The target is the restriction alleviation protein Lar from Eubacteriales: MEIYEMIDLQDCPRCLGPSLLEEVDHGFYVTCMDCGCQSATFRYNNDEDKLEAAKKTAELWNTGKVIYTGYGD

The starting binder is a nanobody (VHH): QVQLQESGGGLVQAGGSLRLSCAASGYHLNSQIIAWYRQAPGKEREFVAAINSSGYTYYADSVKGRFTISRDNAKNTVYLQMNSLKPEDTAVYYCAAIRPRPDRAEHYWGQGTQVTVSS

The two are predicted to dock like this:
Amino acid sequence: MEIYEMIDLQDCPRCLGPSLLEEVDHGFYVTCMDCGCQSATFRYNNDEDKLEAAKKTAELWNTGKVIYTGYGD
Amino acid sequence: QVQLQESGGGLVQAGGSLRLSCAASGYHLNSQIIAWYRQAPGKEREFVAAINSSGYTYYADSVKGRFTISRDNAKNTVYLQMNSLKPEDTAVYYCAAIRPRPDRAEHYWGQGTQVTVSS
């Protein structure tokens, strides 16, 4: 089962737009395709930790804990 | 300069299939977020499907199981295979290249291709 199939993402906590999980530099972050807000990036050191990093990233996003909201409105 | 061109739209009976293409020039689609959106007359543009920079795919609930997004890096093209089409799928379909920036997402839109599904 692919890691992305095991990860459920809520809509963007800021704008309710569509979200997706990105993988970069041995890490994962979630971003909104509409407004651009992002979760923190969780890195992994080996393939055995990859799923846990993705789950931690999704947990932050799904509980509204983003680091790049940008706006006060 | 990014230029995206959609093609493959047309008129099709309900239950039928179409494949849309999004070709880029002056811009490489590999390792980019590419999405399909659609807009019906009098409605807001809505998300349909996306493929992330690593090739994983996302779908709106209304199209899940019927539509498939894919990428052919050799042709610098993203496809949307649309099966089991319904009249509710009638819209202008747009592809977009998306740059998720910290304070905003940047979208680079194509011109759109009309899809009409008759009952």

The site includes a Lar strand carrying Leu20, Leu21 and Glu22, a loop around Met33 and Asp34, and the helix residue Tyr4. The nanobody's CDR2 lies against the strand, joined by Ile33 from CDR1, while CDR3 and the framework residues Tyr37 and Phe47 meet the loop. Numbering is sequential along each chain, not by an antibody scheme. All structures and outcomes here are computed, with nothing measured in the lab.

The first variant combines N52L in CDR2 with D103W in CDR3, and predicted affinity is lower. Binder Asn52 rests against Lar Leu20 and hydrogen-bonds to the Leu21 backbone, while binder Asp103 only grazes the target. A leucine side chain cannot make that bond, which may matter, but the variant has no reliable pose to confirm it.

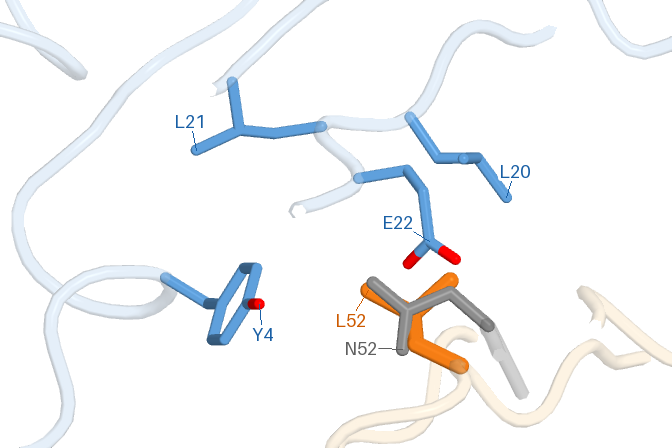
N52L is shown near Lar Leu20 and Leu21, with the old side chain gray, the new one orange and target residues blue. In every panel, a dashed line is a polar contact in that particular model; only those that persist from model to model count as bonds in the text.

Pairing N52Y with S53R gives a large predicted loss. Binder Ser53 bonds to Lar Glu22 through both its backbone and its hydroxyl. Arginine might seem a natural partner for glutamate, but these bulky replacements may not fit where short polar residues sit close to the strand. Their contacts cannot be assigned.

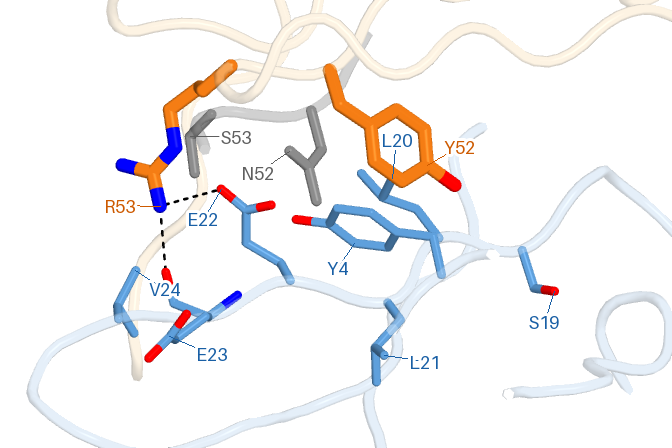
N52Y and S53R are shown beside Lar Leu20, Leu21 and Glu22.

Together, N52L, Y58W and A105W are expected to hurt badly. Like Asn52, binder Tyr58 touches Lar Leu20 and bonds to the Leu21 backbone, while Ala105 in CDR3 pairs backbone to backbone with Lar Cys35. No dependable pose emerges, so lost bonds and crowding by tryptophan are only possible explanations.

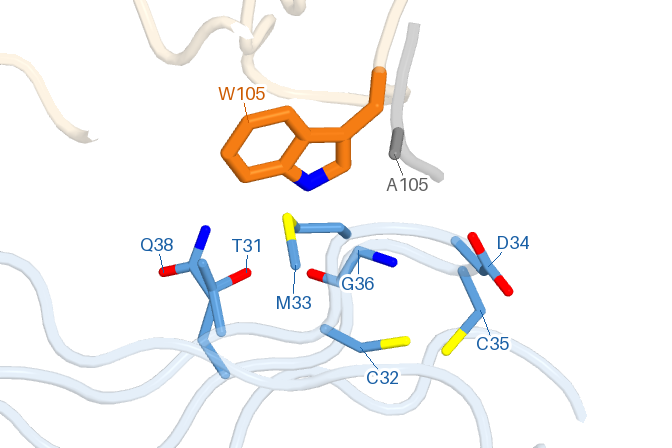
A105W is shown near Lar Asp34, Cys35 and Gly36, with the variant laid onto the earlier pose.

With N52Q, S53T and I98L, predicted affinity is much lower. All are conservative: glutamine keeps the amide, threonine the hydroxyl, and leucine the hydrophobic character that binder Ile98 presents to Lar Met33. Yet the binding mode becomes uncertain, suggesting that length and shape matter as well as chemical class.

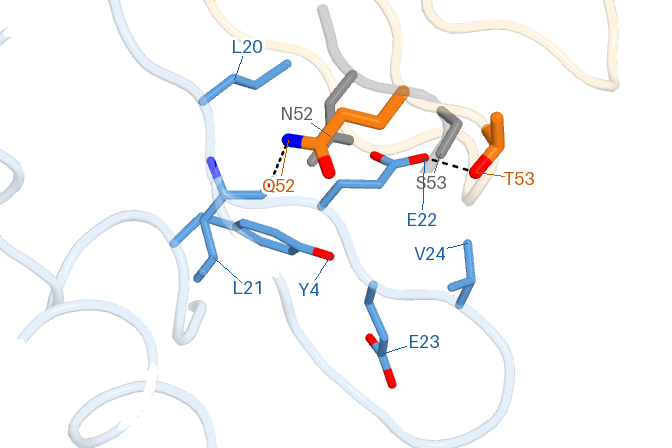
N52Q and S53T appear alongside Lar Leu20, Leu21 and Glu22.

Combining N52Q and S53T with Y58I also brings a large predicted loss, with no clear pose. Glutamine lengthens one binder side chain that bonds to the Lar Leu21 backbone, and isoleucine removes the hydroxyl from the other. That could loosen CDR2, though no single replacement can be blamed.

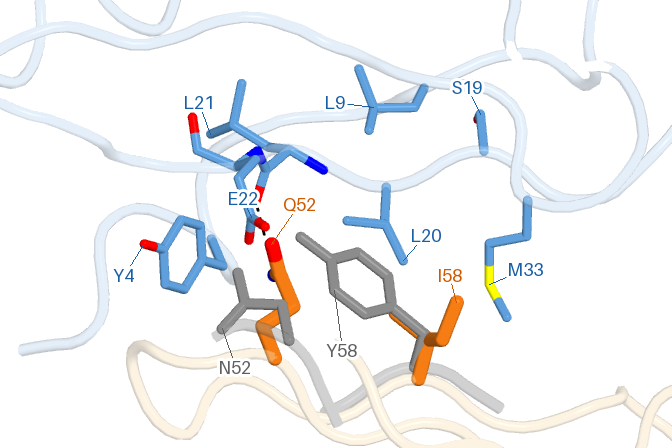
N52Q and Y58I are drawn with Lar Tyr4, Leu20 and Leu21.

The set S53K, S54Y and D103V is expected to hurt considerably. Binder Ser54 and Asp103 make only glancing contact beforehand, so removing the Ser53 hydroxyl that bonds to Lar Glu22 is a plausible cause. Without a trustworthy pose, added bulk in CDR2 is just as hard to exclude.

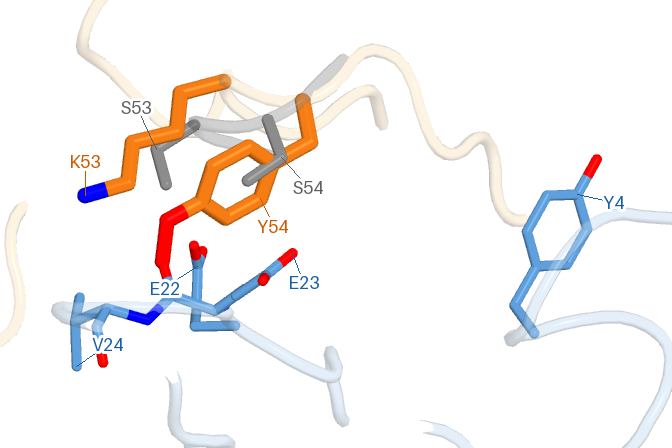
S54Y and S53K are shown near Lar Tyr4, Glu22 and Glu23.

D103G with A105P, both in CDR3, gives a predicted gain over the starting nanobody. Gly103 forms a backbone-to-backbone hydrogen bond with Lar Thr69, and Pro105 lies against Lar Cys35 in place of alanine's backbone bond. Elsewhere, binder Ser54 gains a bond to Lar Tyr4, and binder Pro102 meets Lar Gln38. Glycine permits unusual backbone angles and proline restricts them, so together they may shape the loop better. This becomes the best design so far, and both replacements carry forward.

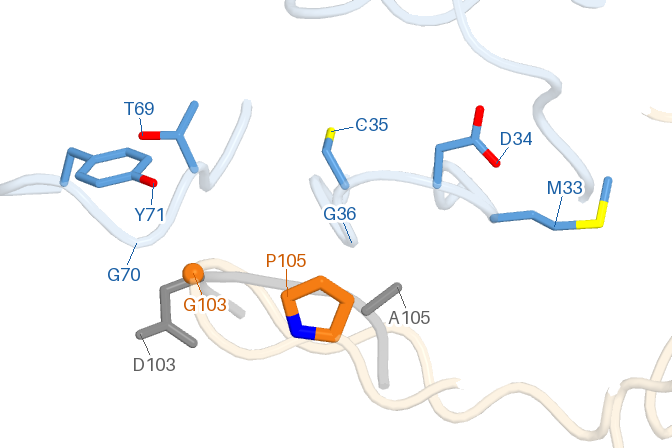
A105P and D103G are shown with Lar Cys35, Gly36 and Thr69.

On that background, Y58M plus P100S leaves predicted affinity much lower. Met58 still touches Lar Leu20 but loses the Leu21 bond. Ser100 gives up proline's contact with Lar Thr31 and its backbone bond to Gln38, and the bond from binder Gly103 to Lar Thr69 disappears too. Losing the rigid proline may unsettle CDR3.

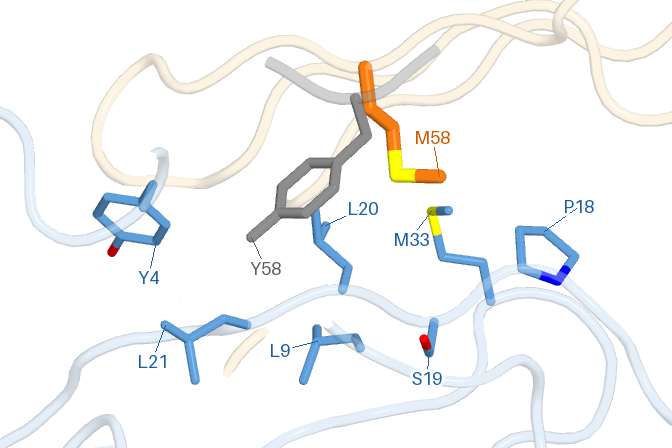
Y58M is drawn beside Lar Pro18, Leu20 and Leu21.

A predicted loss follows from N52Q, R101E and H107K. Gln52 leaves Lar Leu20 and Leu21 for Tyr4 and Glu22, as though too long for asparagine's niche. In CDR3, Glu101 makes a backbone bond to Lar Gln38, and Lys107 keeps histidine's bond to the Lar Met33 backbone while trading Asp34 for Tyr71. The binder shifts, and its Ser54 loses the bond to Lar Tyr4.

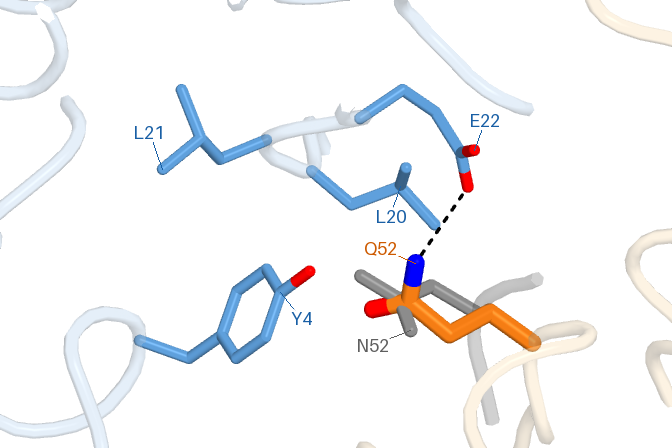
N52Q appears among Lar Tyr4, Leu20, Leu21 and Glu22.

Y58I, I98D and R101E leave predicted affinity essentially unchanged, so none is kept. Ile58 retains contact with Lar Leu20 without the Leu21 bond, Asp98 swaps packing against Lar Met33 for a hydrogen bond to Tyr71, and Glu101 merely brushes Lar Tyr29. In the shifted pose, binder Tyr37 bonds to the Lar Met33 backbone instead of Asp34. These exchanges may cancel out.

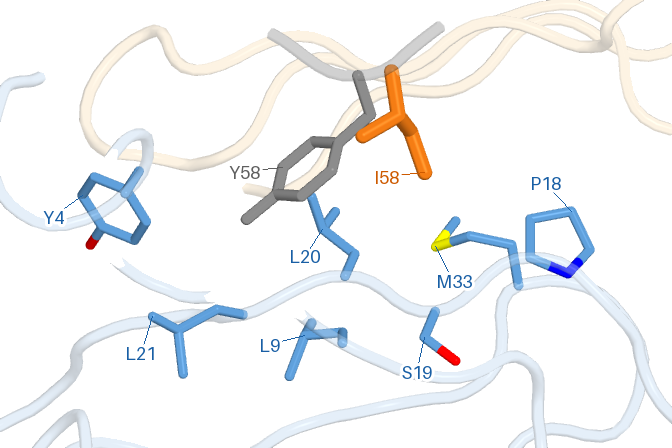
Y58I is shown next to Lar Ser19, Leu20 and Leu21.

The variant with H28S, N52Q and Y58I is expected to hurt greatly and cannot be placed reliably. Binder His28 in CDR1 has no stable target contact. Since Y58I has just been tolerated in other company, suspicion falls on N52Q, or on disturbing both partners of the Lar Leu21 backbone at once.

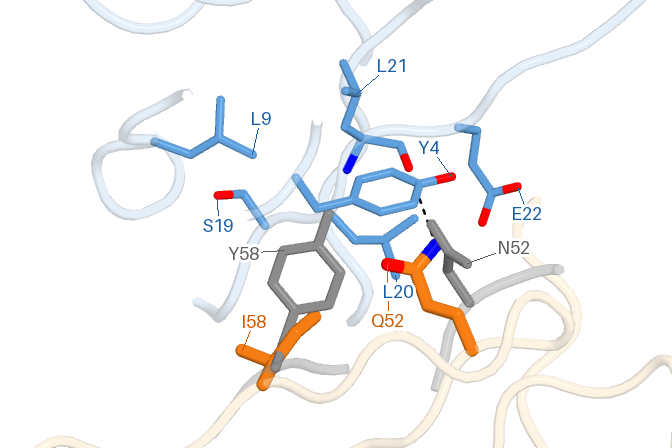
N52Q and Y58I are shown by Lar Leu20, Leu21 and Glu22.

With S53T, I98D and H107R, predicted affinity is higher. Thr53 preserves serine's bonds to Lar Glu22 and adds packing against it. Asp98 again bonds to Lar Tyr71. Arg107 keeps the bond to the Lar Met33 backbone, lies against Met33 and Tyr71, and bonds to Tyr71 as well, a job suited to a long chain with a flat polar tip. As the pose shifts, binder Pro100 moves from Lar Thr31 and Gln38 to Glu22, and binder Tyr37 adds a bond to the Met33 backbone. Credit belongs to the set, which is carried forward in the new best design so far.

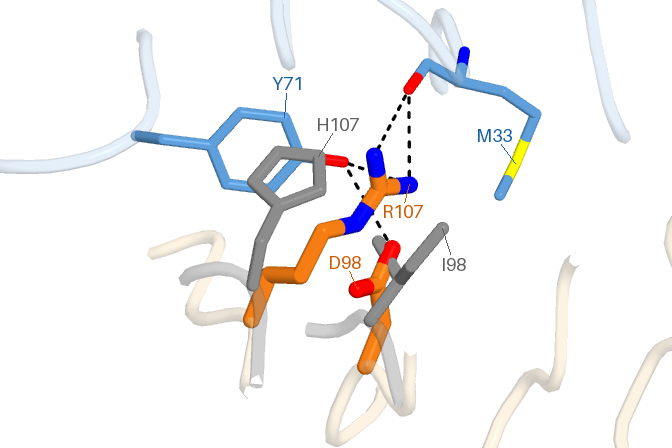
H107R and I98D are shown with Lar Met33 and Tyr71, with the old binder laid onto the new pose.

Adding N30S, I34M and Y58I makes no appreciable difference to predicted affinity, and they are not retained. Neither CDR1 position has steady contact with Lar, before or after. Ile58 again touches Lar Leu20 without bonding to Leu21, suggesting that the tyrosine hydroxyl is dispensable while binder Asn52 is present.

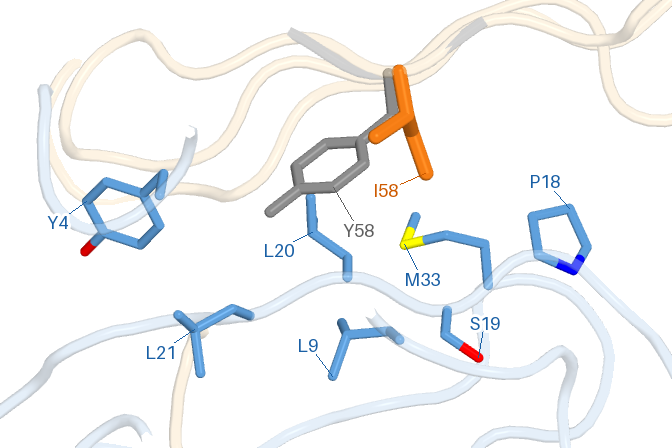
Y58I is drawn near Lar Pro18, Leu20 and Leu21.

I33F, T53I and G55M produce a large predicted loss. Binder Ile33 sits among Lar Leu20, Glu22 and Met33, where a phenyl ring may not fit. Ile53 lacks the hydroxyl that bonds to Glu22, and Met55 adds bulk where glycine just grazes Lar Met1. The pose is too uncertain to separate these effects.

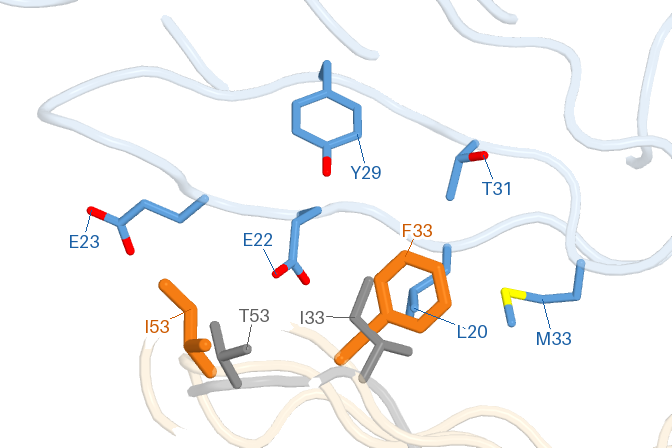
I33F and T53I appear with Lar Leu20, Glu22 and Met33.

Predicted affinity is far lower with I33Y, N52R and Y56A. These enlarge the binder residues at 33 and 52, both next to Lar Leu20, and remove the ring that covers Lar Met1 and Tyr4. Crowding and lost packing are both plausible, but no convincing pose is available.

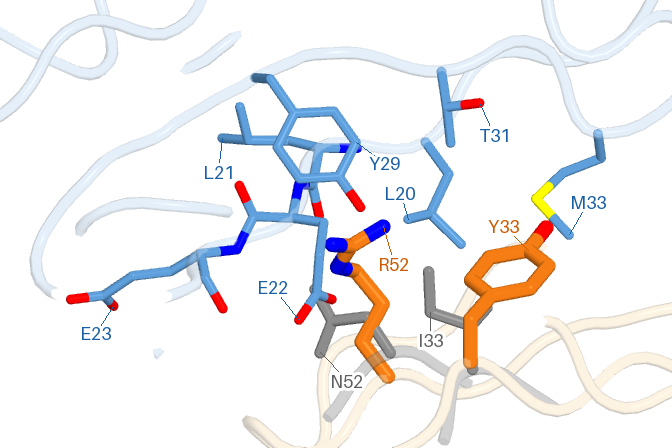
N52R and I33Y are shown near Lar Leu20, Leu21 and Glu22, with the variant laid onto the earlier pose.

The combination N52L, D98M and P100A is expected to hurt. Leu52 touches Lar Tyr4 and Leu20 but loses the Leu21 bond. Met98 contacts Lar Thr31, Met33 and Tyr71 without aspartate's hydrogen bond, and Ala100 still meets Lar Glu22. Binder Thr53 also loses its backbone bond and packing with Glu22. The added hydrophobic contact apparently does not make up for these losses.

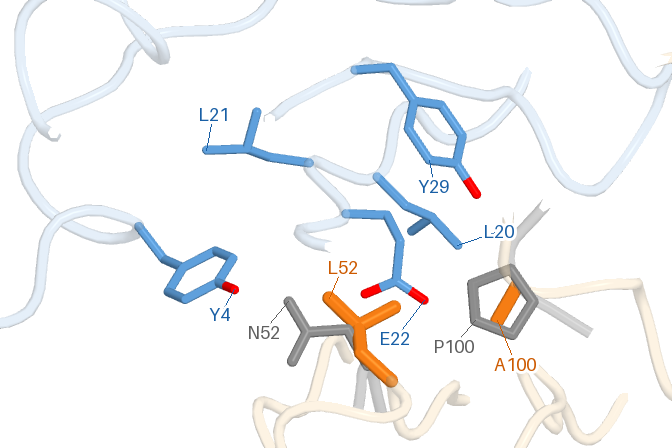
N52L and P100A are shown with Lar Tyr4, Leu20, Glu22 and Tyr29.

The best design overall carries S53T, I98D, D103G, A105P and H107R: QVQLQESGGGLVQAGGSLRLSCAASGYHLNSQIIAWYRQAPGKEREFVAAINTSGYTYYADSVKGRFTISRDNAKNTVYLQMNSLKPEDTAVYYCAADRPRPGRPERYWGQGTQVTVSS

Its predicted affinity is far higher than that of the starting nanobody, although the modelled interface is only moderately certain. In it, binder Gly103 now bonds through its backbone to Lar Gln38, and binder Pro105 rests against Lar Gly36, Gly70 and Tyr71.

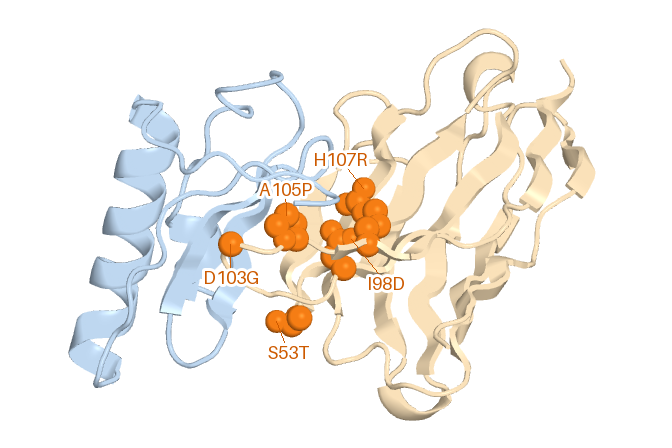
The whole final complex is shown with Lar pale blue, the binder pale orange and side chains that differ from the start as orange spheres.

Along Lar's Leu20 to Glu22 strand, the predictions favor compact binder residues: Ile33 for packing, Asn52 for the Leu21 backbone, and serine or threonine at 53 for Glu22. Position 58 can be tyrosine or isoleucine against Leu20. Around Lar Met33 and Tyr71, they favor binder Asp98 with Arg107, supported by a CDR3 containing Pro100, Gly103 and Pro105. Binder Tyr56 covers Lar Tyr4, and the framework's Tyr37 and Phe47 contact Lar Met33, though these last two are never varied.

The predictions argue against replacing binder Asn52 or Pro100, dropping the hydroxyl at 53, or putting an aromatic ring at 33. Every variant that does so shows a predicted loss, but each carries other replacements too, so treat these as patterns rather than isolated effects.